Researcher: This site mixes charged side chains, which need partners when they lose water, with aromatic rings that favor nonpolar cover. How can an antibody Fv accommodate both? The target is the beta-like region of a Methanospirillum DNA polymerase.

Target: MNRDQEGFSSDEKVIFNVIYSYASQIQEKYGEKIKRVILFGSWARGEGNSGSDVDLLVITSKLPIKSKIDIIGTACSFFTKTNVYLSIKVFSEDEFEQERDFSFIKTVIMEGKQIA

Starting design: VH: EVQLQESGPSLVKPSQTLSLTCSVTGDSVSSQSWSWIRKFPGNKLEYMGYIDYEGDAYYHPSLKSRISITRDTSKNQYYLQLNSVTTEDTATYYCARYTLRYWGQGTSVTVSS VL: DIVLTQSPATLSVTPGDSVSLSCRASQSVDKNLHWYQQKSHESPRLLIKYAFLRLSGIPSRFSGSGSGTDFTLSINSVETEDFGMYFCQQSSSSPRTFGGGTKLEIK

Folding the sequences together gives this model.
């Protein structure tokens, strides 16, 4: 397996380019209201393949529902352009802390990789 | 194509207010966040602050007592106002989109009596 | 504030040489480190975002690496158009800060 200096395979490089481009695009609009972008799921575990969704948790300051829909909807344009499906969940900081003991957030904490 | 252009005076006297305009084309000021950066003599860059898509502004702590960033979405412009300037505010001023992908050409401002 | 220290301050090279420019952060910025080029009388130009992602249109001779506190911008086979200032910038915490720059100049 050929890996670059960052330890990425060719396929992982494509996936991370898409992830970071998405992160940059939402930061352009929402600025510091985007608190964290966390990769989780199979790609975070190093088990991702071409059939795997790219699972992202976006942690924000408190935002109206219209903004949360916009953040999720921004990911849709990446599928058309790159054939990479970004599966986005949006939590406020407060929601993330309130749900810390629930299985979903526990999984993100255990395996997640902070992207931005 | 996103383009930004700074405009304003090139010379300001000490204790006065520096006012600059950034005109944006190819994008909407109301749909993104927009920054001001300055470069001092000697190549030191300072991120001054930004205005977000809702019109809320965020400032470098060292400037927040005298800086104001505002916008006019109908003109597709945003503005820098820096009060009580001194010769230490002499710099090239840039407007840029929030992630600094797109920059204006810069405008040189000298603070001198 | 996160302080970014760039070294060397000046790097004198002949076209065709390969070079590495260093940026060191006073605390971890993860991969939230970006590289800019600024030539005389021009605005800064974003080259690399998130430590390693080269922007579209940037020549492949530019590459970035690092994470945490230590970052490198590499230029393979410097061309005459590459001479100028190079800045790193962090977006991990407020306020966003820049390094002091490295001047790449012809020997």
């Amino acid at each position: 397996m050929n890996r670059d200096q960052e330890g990425f395979s060719s396929d992982e490089k494509v996936i991370f380019n898409v992830i970071y481009s998405y992160a940059s695009q939402i930061q352009e609009k929402y600025g510091e209201k985007i608190k964290r972008v966390i990769l989780f799921g199979s790609w975070a575990r190093g088990e991702g393949n071409s059939g795997s969704d790219v699972d992202l948790l976006v942690i924000t300051s408190k935002l109206p529902i219209k903004s949360k829909i916009d953040i999720i909807g921004t990911a849709c344009s990446f599928f058309t352009k790159t054939n990479v499906y970004l599966s986005i969940k949006v939590f406020s900081e407060d929601e993330f802390e309130q749900e810390r003991d629930f299985s979903f957030i526990k999984t993100v904490i255990m395996e997640g990789k902070q992207i931005a | 194509e996103v383009q930004l252009q700074e405009s304003g005076p090139s010379l300001v006297k000490p204790s006065q207010t520096l006012s600059l305009t950034c005109s944006v084309t190819g994008d909407s000021v109301s749909s993104q966040s927009w920054s001001w950066i300055r470069k001092f003599p000697g190549n030191k860059l300072e991120y001054m602050g930004y205005i977000d898509y809702e019109g809320d502004a965020y400032y470098h702590p060292s400037l927040k007592s005298r800086i104001s960033i505002t916008r006019d979405t109908s003109k597709n412009q945003y503005y820098l106002q820096l009060n009580s300037v001194t010769t230490e505010d002499t710099a090239t001023y840039y407007c840029a989109r929030y992630t600094l992908r797109y920059w204006g050409q810069g405008t040189s401002v000298t603070v001198s009596s | 504030d996160i302080v970014l220290t760039q070294s060397p301050a000046t790097l004198s090279v002949t076209p065709g040489d390969s070079v590495s420019l260093s940026c060191r952060a006073s605390q971890s910025v993860d991969k939230n480190l970006h590289w800019y080029q600024q030539k005389s009388h021009e605005s800064p130009r974003l080259l690399i975002k998130y430590a390693f992602l080269r922007l579209s249109g940037i020549p492949s001779r530019f590459s970035g690496s690092g994470s945490g506190t230590d970052f490198t911008l590499s230029i393979n086979s410097v061309e005459t158009e590459d001479f100028g200032m190079y800045f790193c910038q962090q977006s991990s915490s407020s306020p966003r800060t820049f390094g002091g720059g490295t001047k790449l100049e012809i020997k």

Modeller: All structures and binding effects here are computed, not measured. Numbering is sequential along each chain. HC and LC mark the antibody's heavy and light chains; unprefixed residues belong to the target.

Researcher: What does LC Y50R do? The tyrosine rests against Y20 and hydrogen-bonds to Q27.

Modeller: The modelled interface deteriorates sharply, so the starting design stays. Arginine hydrogen-bonds to Y20 and the Q114 and I115 backbones, but the Q27 bond disappears. These new bonds probably cannot repay confining a flexible, charged side chain.

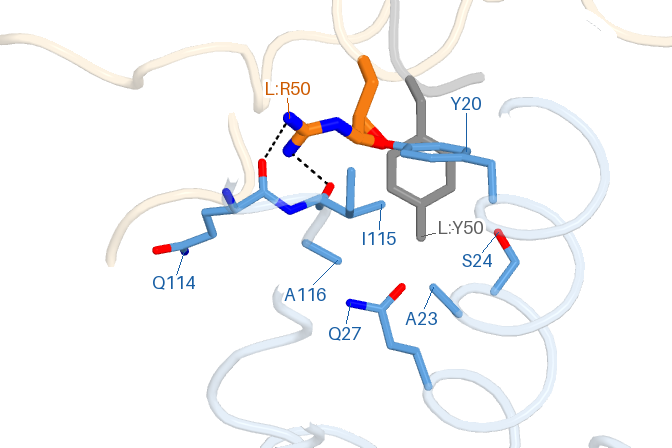
LC Y50R near Y20, Q27, Q114 and I115, with the old side chain gray, the new orange and target residues blue. These views use one predicted model apiece and draw its polar contacts as dashes; the text follows the consensus of the predictions, so the two can differ.

Researcher: And HC S33G? Serine hydrogen-bonds to the E28 and K29 backbones.

Modeller: This candidate deteriorates greatly. Glycine keeps the backbone bond to E28 but has no hydroxyl for K29. Despite new contacts nearby, that loss and added flexibility may loosen the loop.

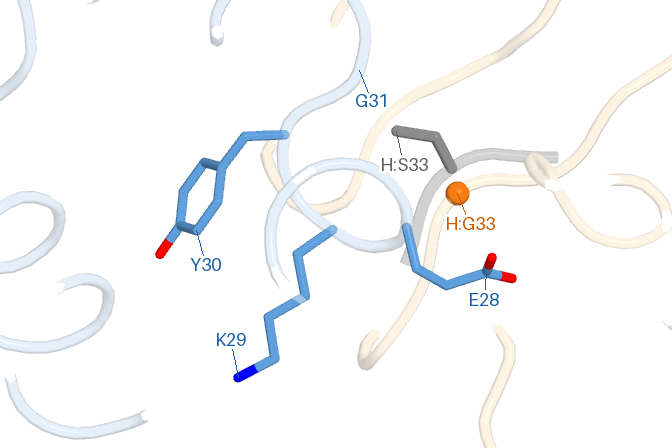
HC S33G beside E28, K29, Y30 and G31.

Researcher: What about HC D52E with HC R97S? The original residues form salt bridges with K33 and E28, respectively.

Modeller: The modelled interface deteriorates. Glutamate still pairs with K33, while serine offers E28 only a hydrogen bond. Losing arginine's charge and packing is a plausible cause, though the edits are not separated.

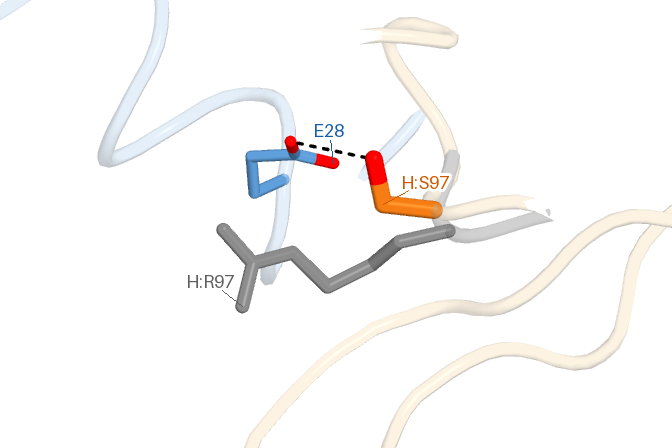
HC R97S beside E28.

Researcher: How about HC E54D with LC L53I? Glutamate pairs with K33; leucine lies against N17 and Y20.

Modeller: Together they improve the modelled interface, giving the best design so far. Both keep their partners, and HC Q32 now meets E28. A subtly better fit is possible, but neither edit can take sole credit.

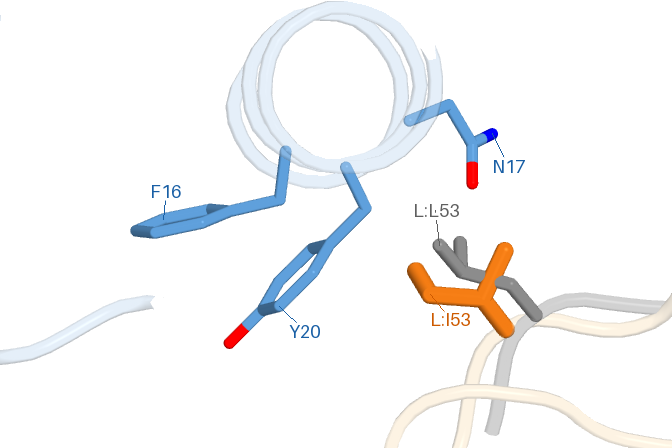
LC L53I near F16, N17 and Y20.

Researcher: From there, what about HC Y53W and LC F52L? Tyrosine contacts K29 and Y30; phenylalanine covers E6, F8 and Y20.

Modeller: The modelled interface deteriorates, and both are dropped. Tryptophan additionally reaches K33, but leucine loses Y20 and only grazes E6 and F8. The lost aromatic packing may outweigh the gain.

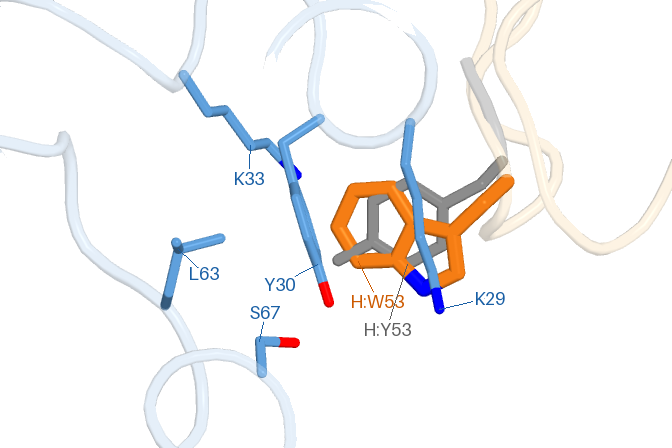
HC Y53W near K29, Y30 and K33.

Researcher: HC Q32 leans on E28. What does HC Q32K do?

Modeller: It leaves the modelled interface about level and is not kept. Lysine touches E28 without forming a salt bridge, so its charge apparently adds little.

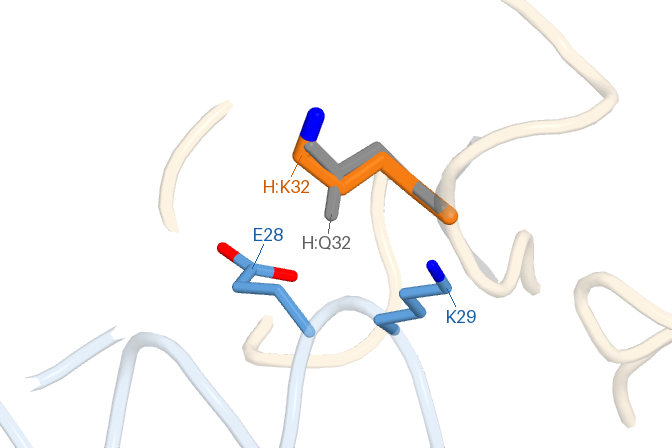
HC Q32K beside E28 and K29.

Researcher: And LC D30L, where aspartate only brushes Q114?

Modeller: The modelled interface improves, so this edit carries forward. Leucine settles against Q114, LC K31 reaches Y20, and HC D56 pairs with K33, although HC T99 loses Q27. A nonpolar side chain probably tolerates partial burial here better than a carboxylate.

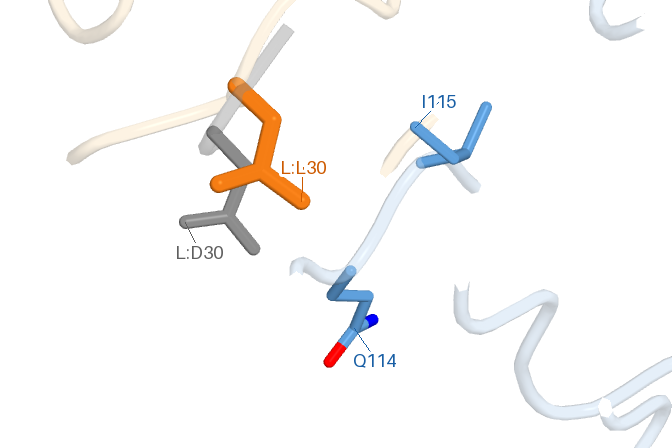
LC D30L beside Q114 and I115.

Researcher: What of HC Y53F with HC D54E? Tyrosine lies against K29 and Y30, and aspartate pairs with K33.

Modeller: There is little change, and neither is retained. Both replacements preserve those contacts. HC T99 regains Q27 while HC D56 loses K33, perhaps an even trade.

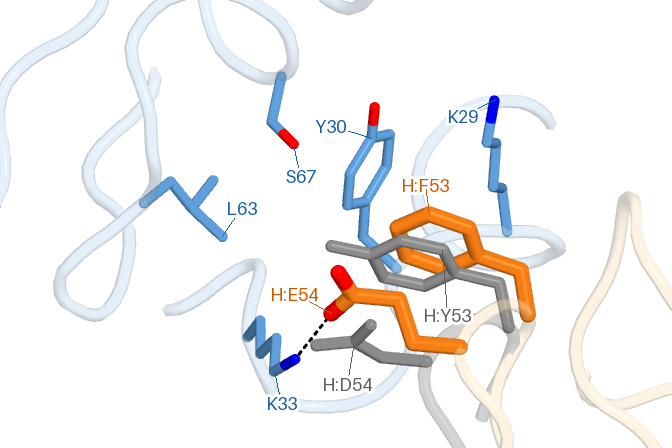
HC Y53F and HC D54E near K29, Y30 and K33.

Researcher: How do HC T99S and LC I53R fare? Threonine touches and hydrogen-bonds to E28; isoleucine contacts N17 and Y20.

Modeller: This candidate deteriorates relative to the best design so far. Serine keeps the hydrogen bonds, but both it and HC Q32 lose packing against E28. Arginine retains isoleucine's partners and hydrogen-bonds to N17 and S21. Reduced cover for E28 or the cost of dehydrating arginine could be responsible.

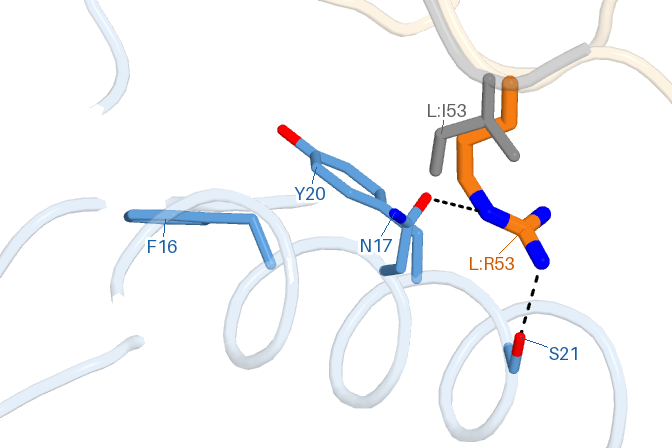
LC I53R near N17, Y20 and S21.

Researcher: What about HC D52R and HC Y98Q? Aspartate pairs with K33; tyrosine spans Q27, E28 and G31, its backbone bonding to E28.

Modeller: A large deterioration follows. Arginine touches Y30 and places positive charge beside K33, which also loses its bridges to HC D54 and HC D56. Glutamine keeps only packing against E28. Repulsion and lost ring contacts probably both contribute.

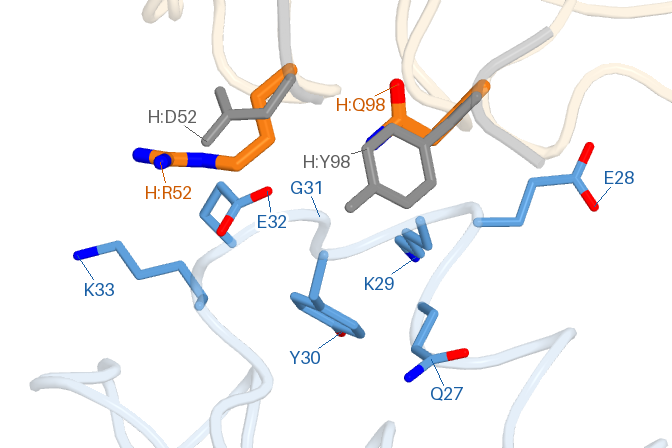
HC D52R and HC Y98Q along the stretch from Q27 to K33.

Researcher: And HC S31T with HC Y98W? Serine scarcely reaches K29, while tyrosine covers Q27, E28 and G31.

Modeller: The modelled interface holds about steady, so neither stays. Threonine remains peripheral. Tryptophan covers Q27, G31 and E32 and keeps the backbone bond to E28, though HC D56 loses K33. Another large aromatic seems acceptable here.

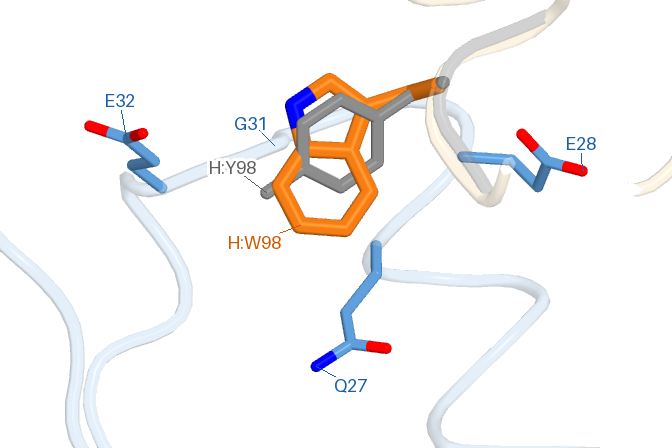
HC Y98W near Q27, E28, G31 and E32.

Researcher: What happens with LC K49L? This framework lysine just grazes S21.

Modeller: No appreciable change results, and lysine stays. Leucine skims S24, and LC Y50 gains contact with A116. The position is probably too marginal to matter much.

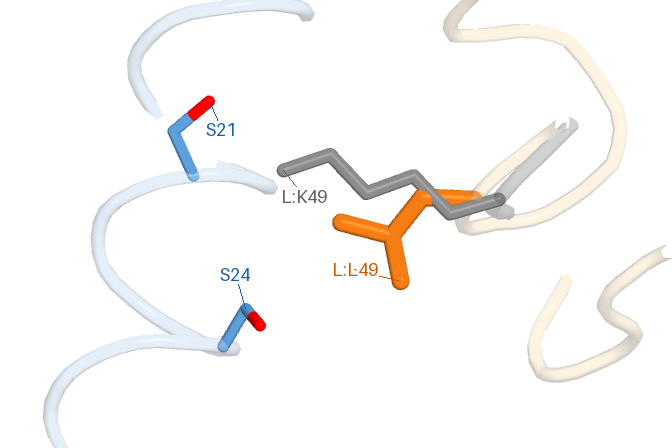
LC K49L near S21 and S24.

Researcher: How about HC Y53F with LC S92L? Tyrosine contacts K29 and Y30; serine has no consistent target partner.

Modeller: The modelled interface improves, and both join the best design so far. Phenylalanine keeps tyrosine's contacts, while leucine reaches A116. LC N32 also meets A116 and hydrogen-bonds to the I115 backbone, though HC Q32 loses E28. Engaging this terminal strand is the likely benefit, but the leucine edit is not isolated.

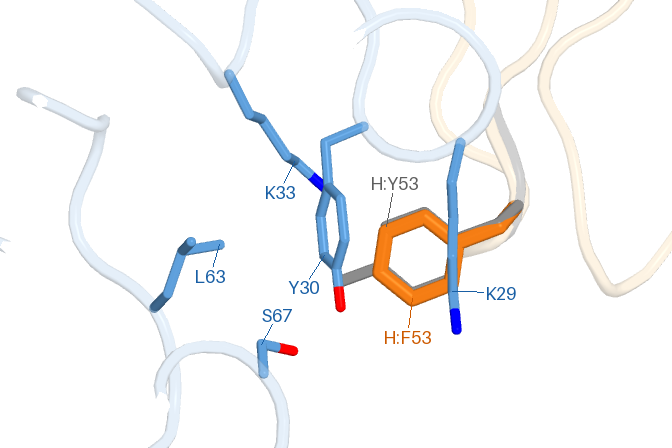
HC Y53F near K29, Y30 and K33.

Researcher: What do HC Y50K and LC I53T do? Tyrosine covers G31 and E32 and bonds to the E32 backbone; isoleucine rests on N17 and Y20.

Modeller: They make the modelled interface deteriorate and are discarded. Lysine forms a salt bridge with E32, and threonine hydrogen-bonds to N17 but leaves Y20. Contacts shift elsewhere too, with LC L92 losing A116 and HC Y98 losing its packing against E28. The polar gains apparently cannot replace the lost packing.

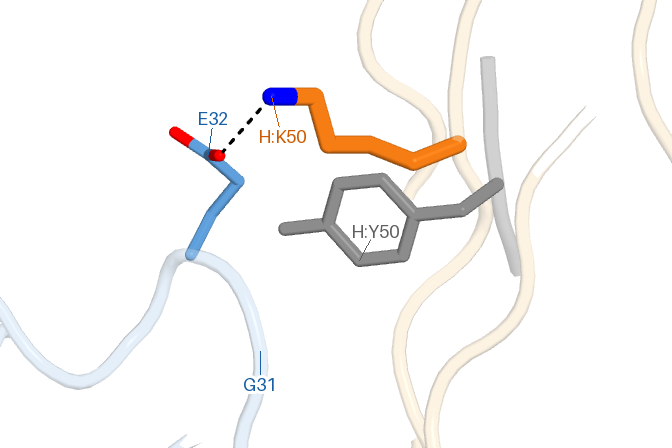
HC Y50K beside G31 and E32.

Researcher: And LC K31R? Lysine pairs with E6 and lies against F8 and Y20.

Modeller: The modelled interface is essentially unchanged, so lysine remains. Arginine makes the same contacts, suggesting that either long, positive side chain serves.

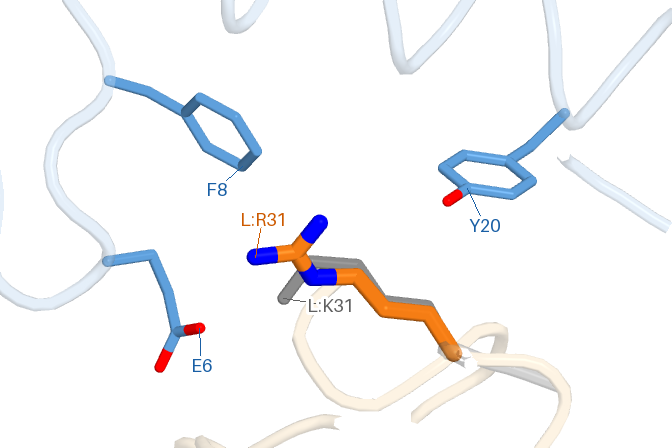
LC K31R near E6, F8 and Y20.

Researcher: Which design is best overall?

Modeller: The one carrying HC Y53F, HC E54D, LC D30L, LC L53I and LC S92L. Its modelled interface improves greatly over the start and is confidently predicted.

Final design: VH: EVQLQESGPSLVKPSQTLSLTCSVTGDSVSSQSWSWIRKFPGNKLEYMGYIDFDGDAYYHPSLKSRISITRDTSKNQYYLQLNSVTTEDTATYYCARYTLRYWGQGTSVTVSS VL: DIVLTQSPATLSVTPGDSVSLSCRASQSVLKNLHWYQQKSHESPRLLIKYAFIRLSGIPSRFSGSGSGTDFTLSINSVETEDFGMYFCQQSLSSPRTFGGGTKLEIK

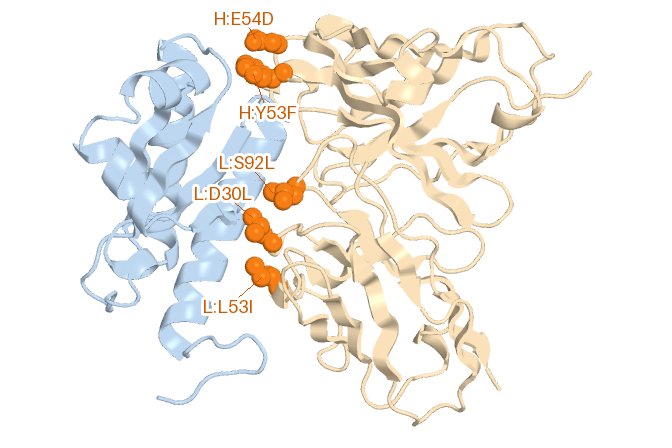
The whole final complex, with the target pale blue, the binder pale orange and side chains that differ from the start as orange spheres.

Researcher: What does this target want from a binder?

Modeller: The predictions favor matched charges surrounded by close packing. That means acids at HC 52, 54 and 56 around K33, HC R97 facing E28, LC R96 facing E32, and lysine or arginine at LC 31 for E6. HC S33 and HC T99 supply hydrogen bonds at the helix end around E28 and K29.

They also favor aromatics at HC 50, 53 and 98 along Q27 to E32, and at LC 50 and 52 around Y20. Branched nonpolar side chains suit LC 53, beside N17 and Y20, and LC 30 and 92, against the terminal strand. Several of these preferences rest on paired edits or contacts alone and remain tentative.

The predictions argue against positive charge beside K33, glycine at HC 33, and trading ring or nonpolar packing for extra polar bonds.